Side-chain preferences of a minibinder against an FMN reductase-like protein

The target was an NADPH-dependent FMN reductase-like domain-containing protein from Bacteroidota, possibly represented by a single domain.

Target sequence: MTKLMAICGSTKAVSTNSLYISAVTKLLGKTFEVTCFPSIANIPHFNPDLDLNNPPAAVEDLRLTIQQADGIIISTPEYAMGLPGSLKNLIDWTVSSASFAGKPTLALIASTQGEKAYHSIIDILTVIEAKVTAQHIPYAKAKINNDGLITDEDTLGELKTTVDLFVASMKNG

Starting binder, 78 residues: MSESERARLLTDEALDSAKALAVSMLQQAADDGTDITVDEVLEAIRQVLKGQGHLSPKVKDKVMLQSKVMVRHSKQYF

The two are predicted to dock like this:
Amino acid sequence: MTKLMAICGSTKAVSTNSLYISAVTKLLGKTFEVTCFPSIANIPHFNPDLDLNNPPAAVEDLRLTIQQADGIIISTPEYAMGLPGSLKNLIDWTVSSASFAGKPTLALIASTQGEKAYHSIIDILTVIEAKVTAQHIPYAKAKINNDGLITDEDTLGELKTTVDLFVASMKNG
Amino acid sequence: MSESERARLLTDEALDSAKALAVSMLQQAADDGTDITVDEVLEAIRQVLKGQGHLSPKVKDKVMLQSKVMVRHSKQYF
Repeated sequence: MTKLMAICGSTKAVSTNSLYISAVTKLLGKTFEVTCFPSIANIPHFNPDLDLNNPPAAVEDLRLTIQQADGIIISTPEYAMGLPGSLKNLIDWTVSSASFAGKPTLALIASTQGEKAYHSIIDILTVIEAKVTAQHIPYAKAKINNDGLITDEDTLGELKTTVDLFVASMKNG
Repeated sequence: MSESERARLLTDEALDSAKALAVSMLQQAADDGTDITVDEVLEAIRQVLKGQGHLSPKVKDKVMLQSKVMVRHSKQYF
């Protein structure tokens, strides 16, 4: 069984991006085990003094969880023309451990706008050598219902293609 | 233990060793007041892995990819 870790970039208790993770999970089907990472708000602020030695326990858990996953799903809004600060903080802790290097990673930018966050996450994941598959979903809240079912046919069709590409990226290693 | 699980453990152990070597080399260059490039550190790691006959080529390739990211990031600390 292929193990996937899902990371929601929003720290809200209920988030449109959690619904998009649910939608991806439904498209993947039963051969994939998708586990949601606990709230990223609990990861301490990145501190380069601790990055190479004595990282906080939450960071050790994060690094181990990513290491053990066969692929990563990230679904995130855009906040202030970029990635949410808490999501970028998580990523900063994973660079020296090379946690994303060679890791199949699906990145959804599900937001009202999100074009800047979309380009930013691709650039970030590329420089840390992830195998990136990405999709920008503008006006995302209006395109999904509370059961995680995508109601916009064009968005659903595109997401099916994106998920297929993500699955293909895992089959090669 | 599965073959996949064994490969992951060997990769993790090799990466820990590569990190220790990289940190040592970066620290030494800083202490000496000399410049060392990312490529020089990666080559040293590659030579060490070359002598690790128990590691498969797939494991060595993954460790080198991970080392590339790790060394580029870590160099900024020195």

The site spanned helices and loops of the target, mixing nonpolar residues such as Leu52, Val95 and Ala98 with serines and the acidic Asp51 and Glu129. The binder met it mainly through helix 3, with some contact from helix 1. All structures and changes in binding were computed, not measured. Each variant was built from the working design, the best binder up to that point, and compared with it.

1. Lys19→Arg and Val23→Ile altered helix 1. Lys19 lay against target Leu52, near the like charge of target Arg63, while Val23 grazed the same leucine. With both mutations made, predicted binding went down, and the starting design stayed. The complex could not be modelled reliably, so no contacts explained the loss.

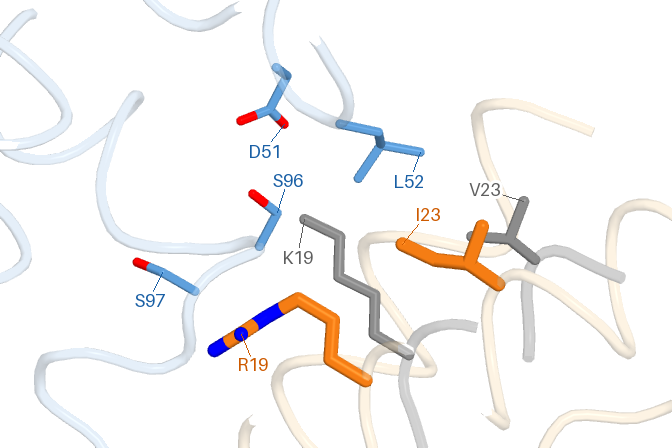
Lys19→Arg and Val23→Ile near target Leu52 and Ser96, with old side chains gray, new ones orange and target residues blue. Each close-up shows one of several predicted models, with close polar atoms joined by dashes; a bond that most other predictions lack is treated as absent in the text.

2. Lys68→Asn replaced a helix 3 residue that formed a salt bridge with target Glu129, and Phe78→Leu replaced the terminal loop residue resting on target Leu52. Predicted affinity stood below that of the working design, and the pair was dropped. The new pose was uncertain. Neutral asparagine cannot form a salt bridge, but either mutation could have been responsible.

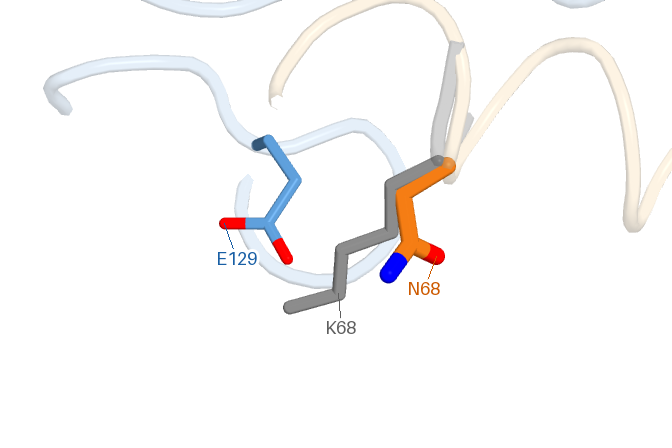
Lys68→Asn beside target Glu129, with the variant laid onto the earlier pose.

3. Ser74→Tyr and Tyr77→Gln changed the end of helix 3. Ser74 touched target Leu52, while Tyr77 lay across target Pro48, Asp51 and Leu52 and hydrogen-bonded to the aspartate. The pair had little effect on predicted binding and was not kept. Gln77 retained only target Pro48, while Tyr74 covered target Leu52 and Ser96, so one ring may have compensated for the other.

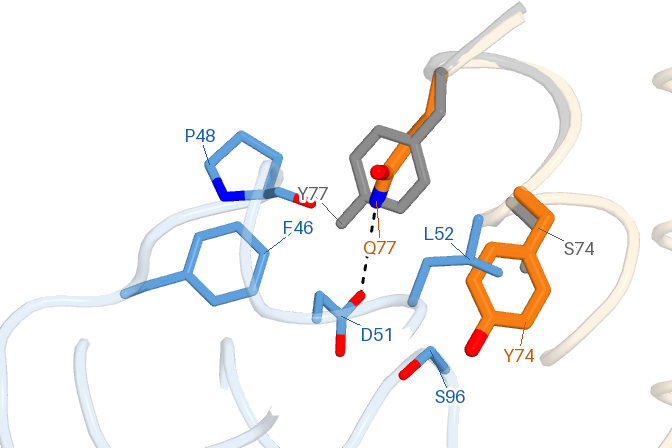
Ser74→Tyr and Tyr77→Gln near target Pro48, Asp51, Leu52 and Ser96.

4. His73→Phe replaced a helix 3 residue that hydrogen-bonded to target Asp51 and leaned on target Val95 and Ser96. The interaction was predicted to strengthen, and this became the working design. Phe73 gave up the hydrogen bond and settled against target Val95 and Val127, suggesting that this patch rewarded a nonpolar ring more than a polar one.

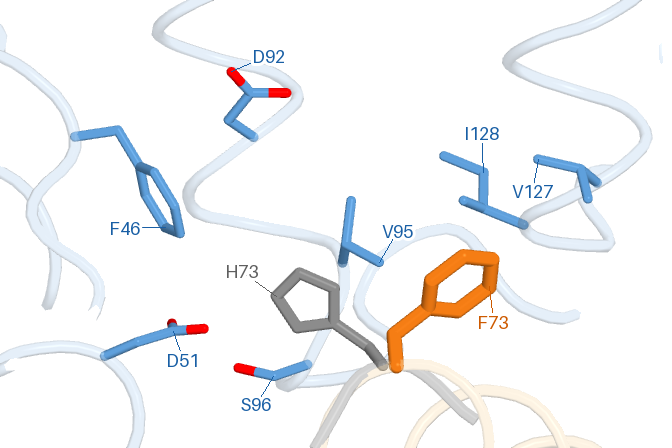
His73→Phe among target Asp51, Val95, Ser96 and Val127.

5. Gln66→Leu and Tyr77→Leu came together in helix 3. Gln66 touched target Ala98 and Ala101, and Tyr77 still engaged target Pro48, Asp51 and Leu52. The variant's computed affinity came out far behind, and it was discarded. No dependable pose emerged. Leucine cannot supply tyrosine's hydrogen bond, though losing the glutamine may also have mattered.

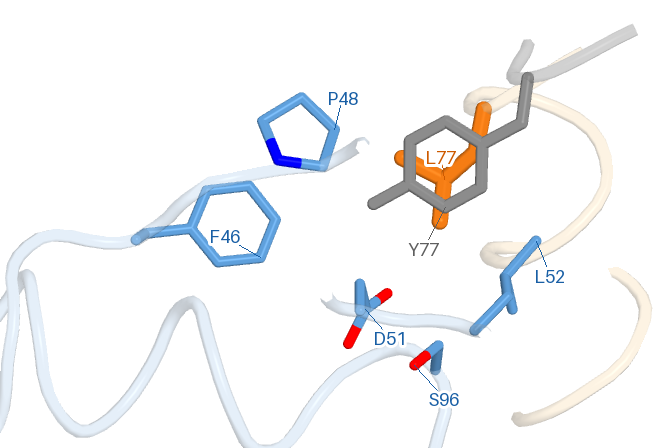
Tyr77→Leu near target Pro48, Asp51 and Leu52.

6. Leu15→Phe enlarged a helix 1 residue that only brushed target Ser97. The binder was expected to bind more tightly, and the mutation was kept. Phe15 pressed against target Ser97 and Ala98, and binder Val69 regained a contact with target Val95. The broad ring probably covered loop surface that leucine could scarcely reach.

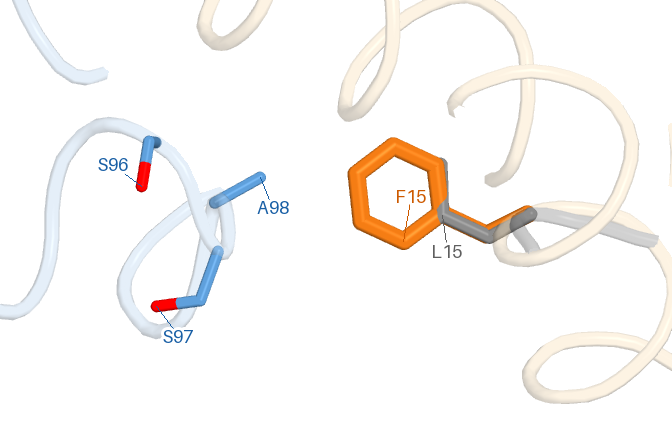
Leu15→Phe beside target Ser96, Ser97 and Ala98.

7. Phe15→Met exchanged that ring on target Ser97 and Ala98 for a flexible chain. With this mutation, predicted binding went down, so Phe15 stayed. Met15 held no lasting contact, and although binder Arg8 gained a salt bridge with target Asp70, binder Val69 lost target Val95. The position seemed to need the ring's shape as well as hydrophobicity.

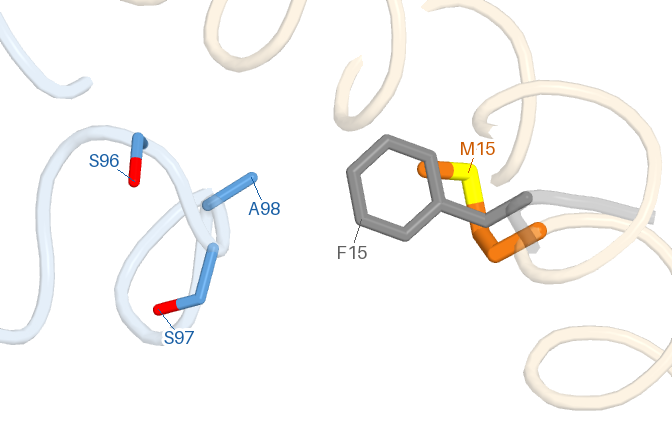
Phe15→Met beside target Ser96, Ser97 and Ala98.

8. Lys19→Asn changed a residue now skimming target Ser96, and Leu65→Glu changed a helix 3 residue seated against target Ala101 and Glu129. Modelled affinity stood far below that of the working design, and neither was kept. The binder could not be placed with confidence, but repulsion between its Glu65 and target Glu129 was a plausible cause.

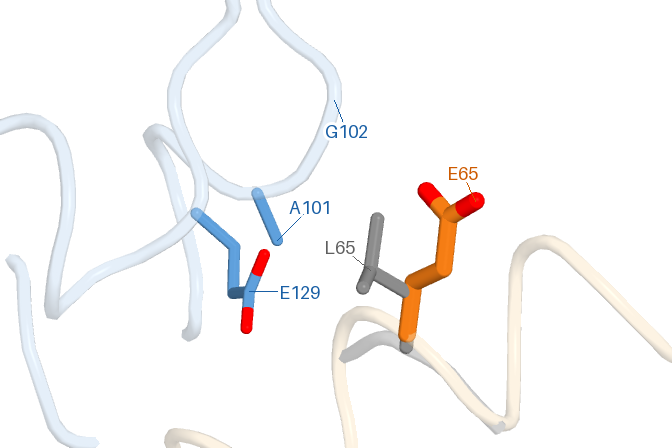
Leu65→Glu near target Ala101 and Glu129, with the variant laid onto the earlier pose.

9. Lys62→Leu accompanied Leu65→His. In helix 3, Lys62 just reached target Ala101, while Leu65 rested on target Ala101 and Glu129. The pair greatly weakened predicted binding and was dropped. Leu62 made only glancing contacts, and His65 hydrogen-bonded to target Glu129 but lost the leucine's packing. Together with variant 8, this suggested a need for nonpolar packing at position 65, though neither variant isolated it.

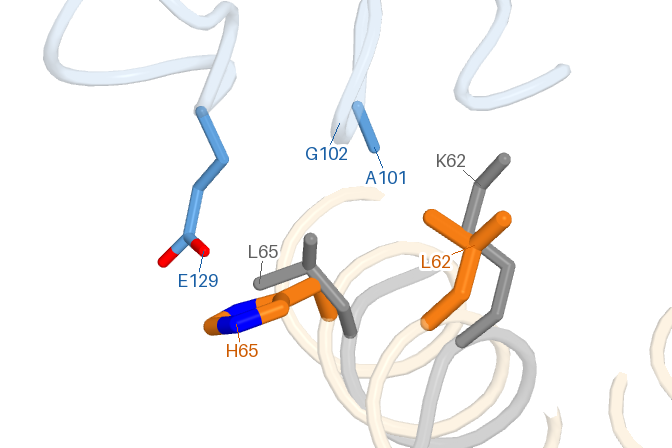
Lys62→Leu and Leu65→His near target Ala101, Gly102 and Glu129.

10. Ser4→Lys changed a helix 1 residue with no stable target contact, and Ser74→Ile changed one touching target Leu52. The interaction was predicted to strengthen, and both entered the working design. Lys4 formed a salt bridge with target Asp70, and Ile74 met target Ser96. Binder Phe73 also traded target Val127 for Phe46 and Ser96. The charge pair, the added nonpolar bulk or both could have helped.

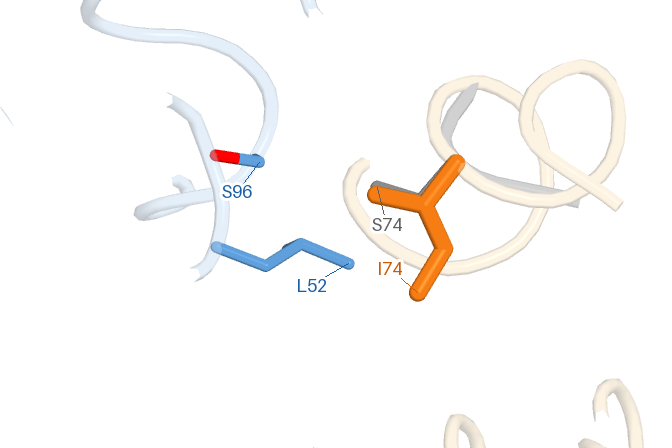
Ser74→Ile beside target Leu52 and Ser96.

11. Lys62→Asp reversed the charge of a residue that grazed target Ala101. Computed affinity came out about even, and the working design kept its lysine. Asp62 made no persistent contact, so the position probably lay too far toward the rim for its charge to matter.

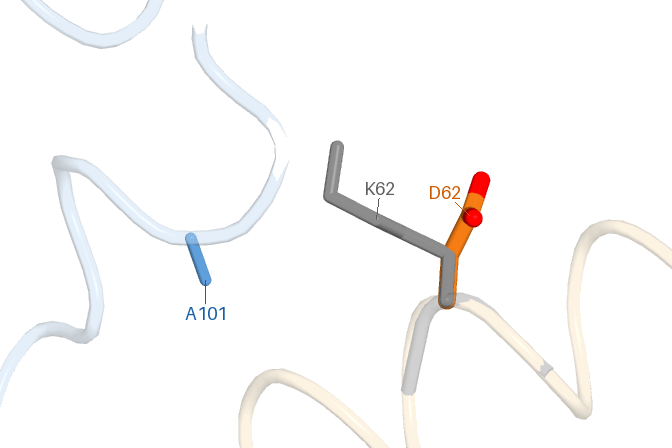
Lys62→Asp near target Ala101.

12. Phe78→His replaced the terminal ring resting on target Leu52. The binder was expected to bind less tightly, and the mutation was set aside. His78 had no steady partner, presumably because the smaller, more polar ring was a poorer match for leucine.

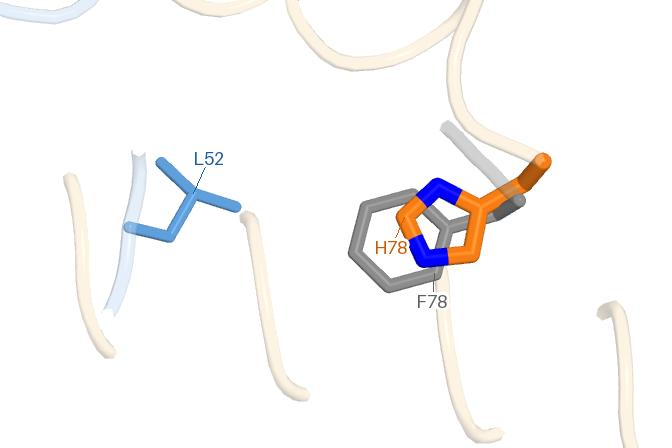
Phe78→His near target Leu52.

13. Asp12→Ala and Phe78→Tyr were paired. Asp12, in helix 1, hydrogen-bonded to target Gln67, and Phe78 lay on target Leu52. With both made, predicted binding went up, and they were carried forward. Each new residue only brushed the former partner, but binder Arg8 now lay against target Gln68 and hydrogen-bonded to its backbone, despite nearing the positive target Lys103. Removing Asp12 may have freed that arginine, though neither mutation was tested alone.

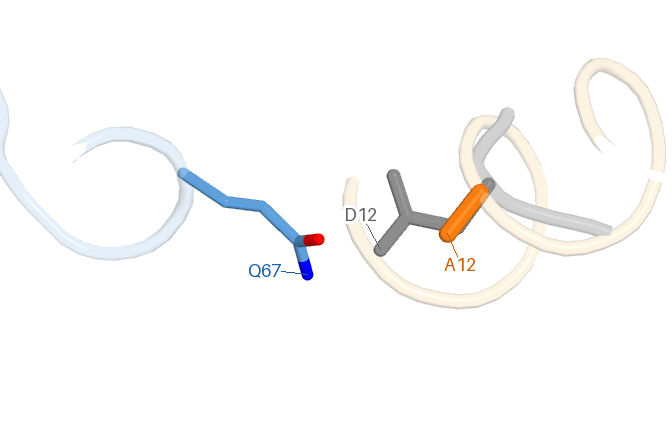
Asp12→Ala beside target Gln67.

14. Phe73→His restored the starting residue where the ring now touched target Phe46, Val95 and Ser96. Predicted affinity stood below that of the working design, so Phe73 remained. His73 kept target Val95 and Ser96 but lost Phe46, supporting the preference for a nonpolar ring inferred from variant 4.

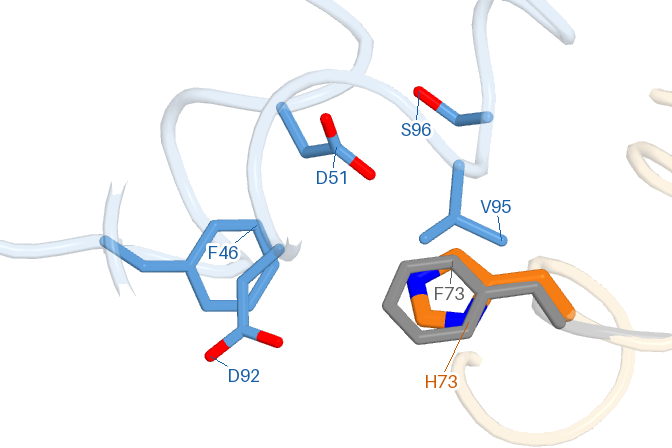
Phe73→His among target Phe46, Val95 and Ser96.

15. Gln27→Lys added a charge at a helix 1 position with no regular target contact. It left predicted binding essentially unchanged and was not adopted. Lys27 likewise found no partner, probably because it lay outside the interface.

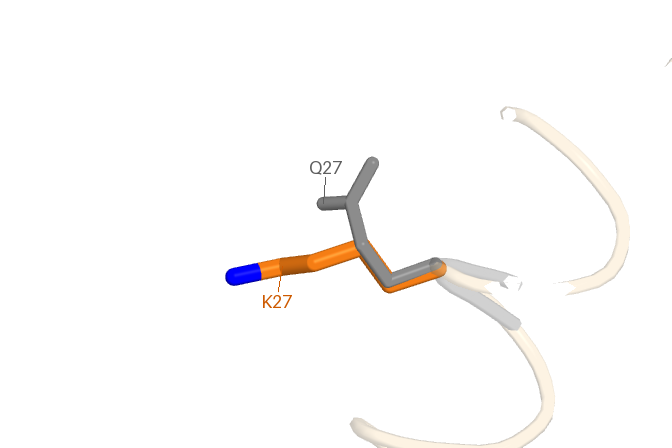
Gln27→Lys, with no target residue close enough to be drawn.

16. Lys4→Arg and Phe15→Leu changed the residue paired with target Asp70 and the ring on target Ser97 and Ala98. The interaction was predicted to weaken sharply, and both were rejected. Arg4 preserved the salt bridge, whereas Leu15 only skimmed the loop. Given variants 6 and 7, losing the ring was the likelier cause, although arginine may have added to the cost.

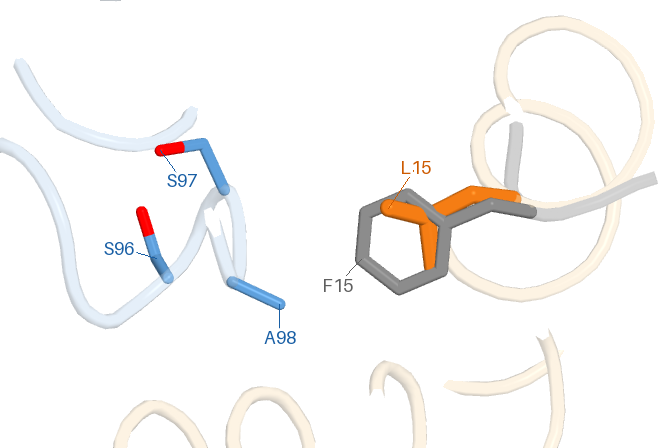
Phe15→Leu beside target Ser96, Ser97 and Ala98.

17. Gln66→Lys was combined with Phe73→His. Gln66 rested on target Ala98, and Phe73 on target Phe46, Val95 and Ser96. Modelled affinity came out behind, leaving the working design in place. Lys66 touched target Ala98 and Ala101 and hydrogen-bonded to the backbone of the former, while His73 again lost target Phe46. Histidine alone had produced a similar outcome, so the lysine's contacts apparently failed to offset it.

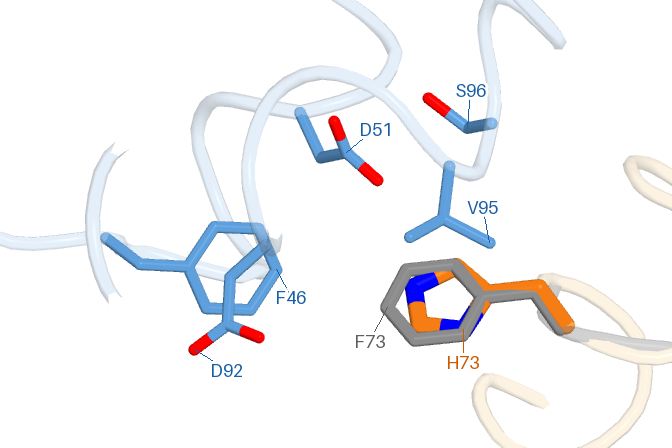
Phe73→His near target Phe46, Asp51, Val95 and Ser96.

18. Ala12→Thr and Gln66→Val changed residues that respectively grazed target Gln67 and lay on target Ala98. The binder was expected to bind far less tightly, and neither was kept. Thr12 hydrogen-bonded to target Gln67 and Val66 still met target Ala98, but binder Arg8 lost its hold on target Gln68. As with Asp12, the one hydrogen bond may have come at the expense of the other. Two β-branched residues could also have strained the helices.

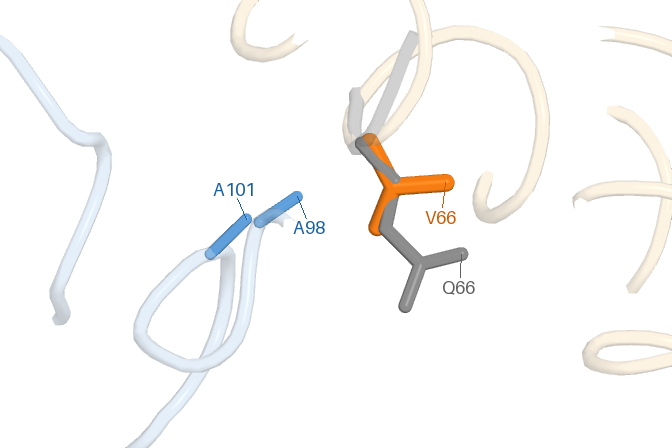
Gln66→Val beside target Ala98 and Ala101.

The best design overall was variant 13, carrying Ser4→Lys, Asp12→Ala, Leu15→Phe, His73→Phe, Ser74→Ile and Phe78→Tyr. It was predicted to bind far better than the start, and its interface was modelled with confidence.

Final sequence: MSEKERARLLTAEAFDSAKALAVSMLQQAADDGTDITVDEVLEAIRQVLKGQGHLSPKVKDKVMLQSKVMVRFIKQYY

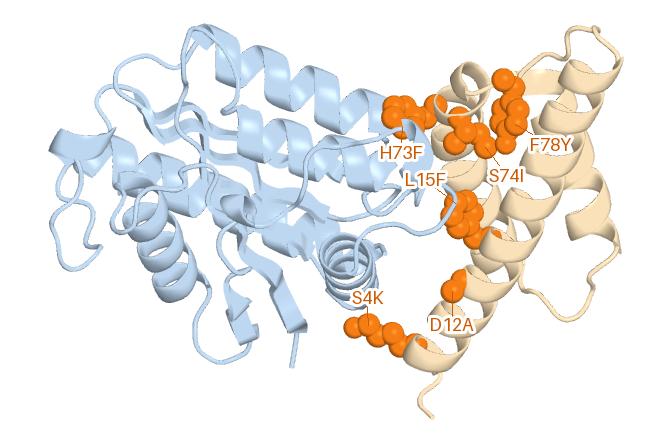
The final complex, with the target pale blue, the binder pale orange and side chains that differ from the start as orange spheres.

The predictions most clearly favored phenylalanine at two binder positions: 15, against target Ser97 and Ala98, and 73, against target Phe46, Val95 and Ser96. Along helix 3, Leu65, Gln66 and Ile74 supplied packing, Lys68 paired with target Glu129, and Tyr77 hydrogen-bonded to target Asp51, although these were varied only in pairs. Binder Val69 and Met70 added nonpolar contacts but were never varied. On helix 1, the favored arrangement placed the positive Lys4 and Arg8 near target Asp70, with a small alanine at position 12. Binder positions 27 and 62 tolerated the charge changes tried. The predictions disfavored leucine or methionine at 15, histidine at 73 or 78 and, less certainly, polar residues at 65 or aliphatic ones at 66. Overall, they tended to favor well-fitted nonpolar surface over an extra hydrogen bond.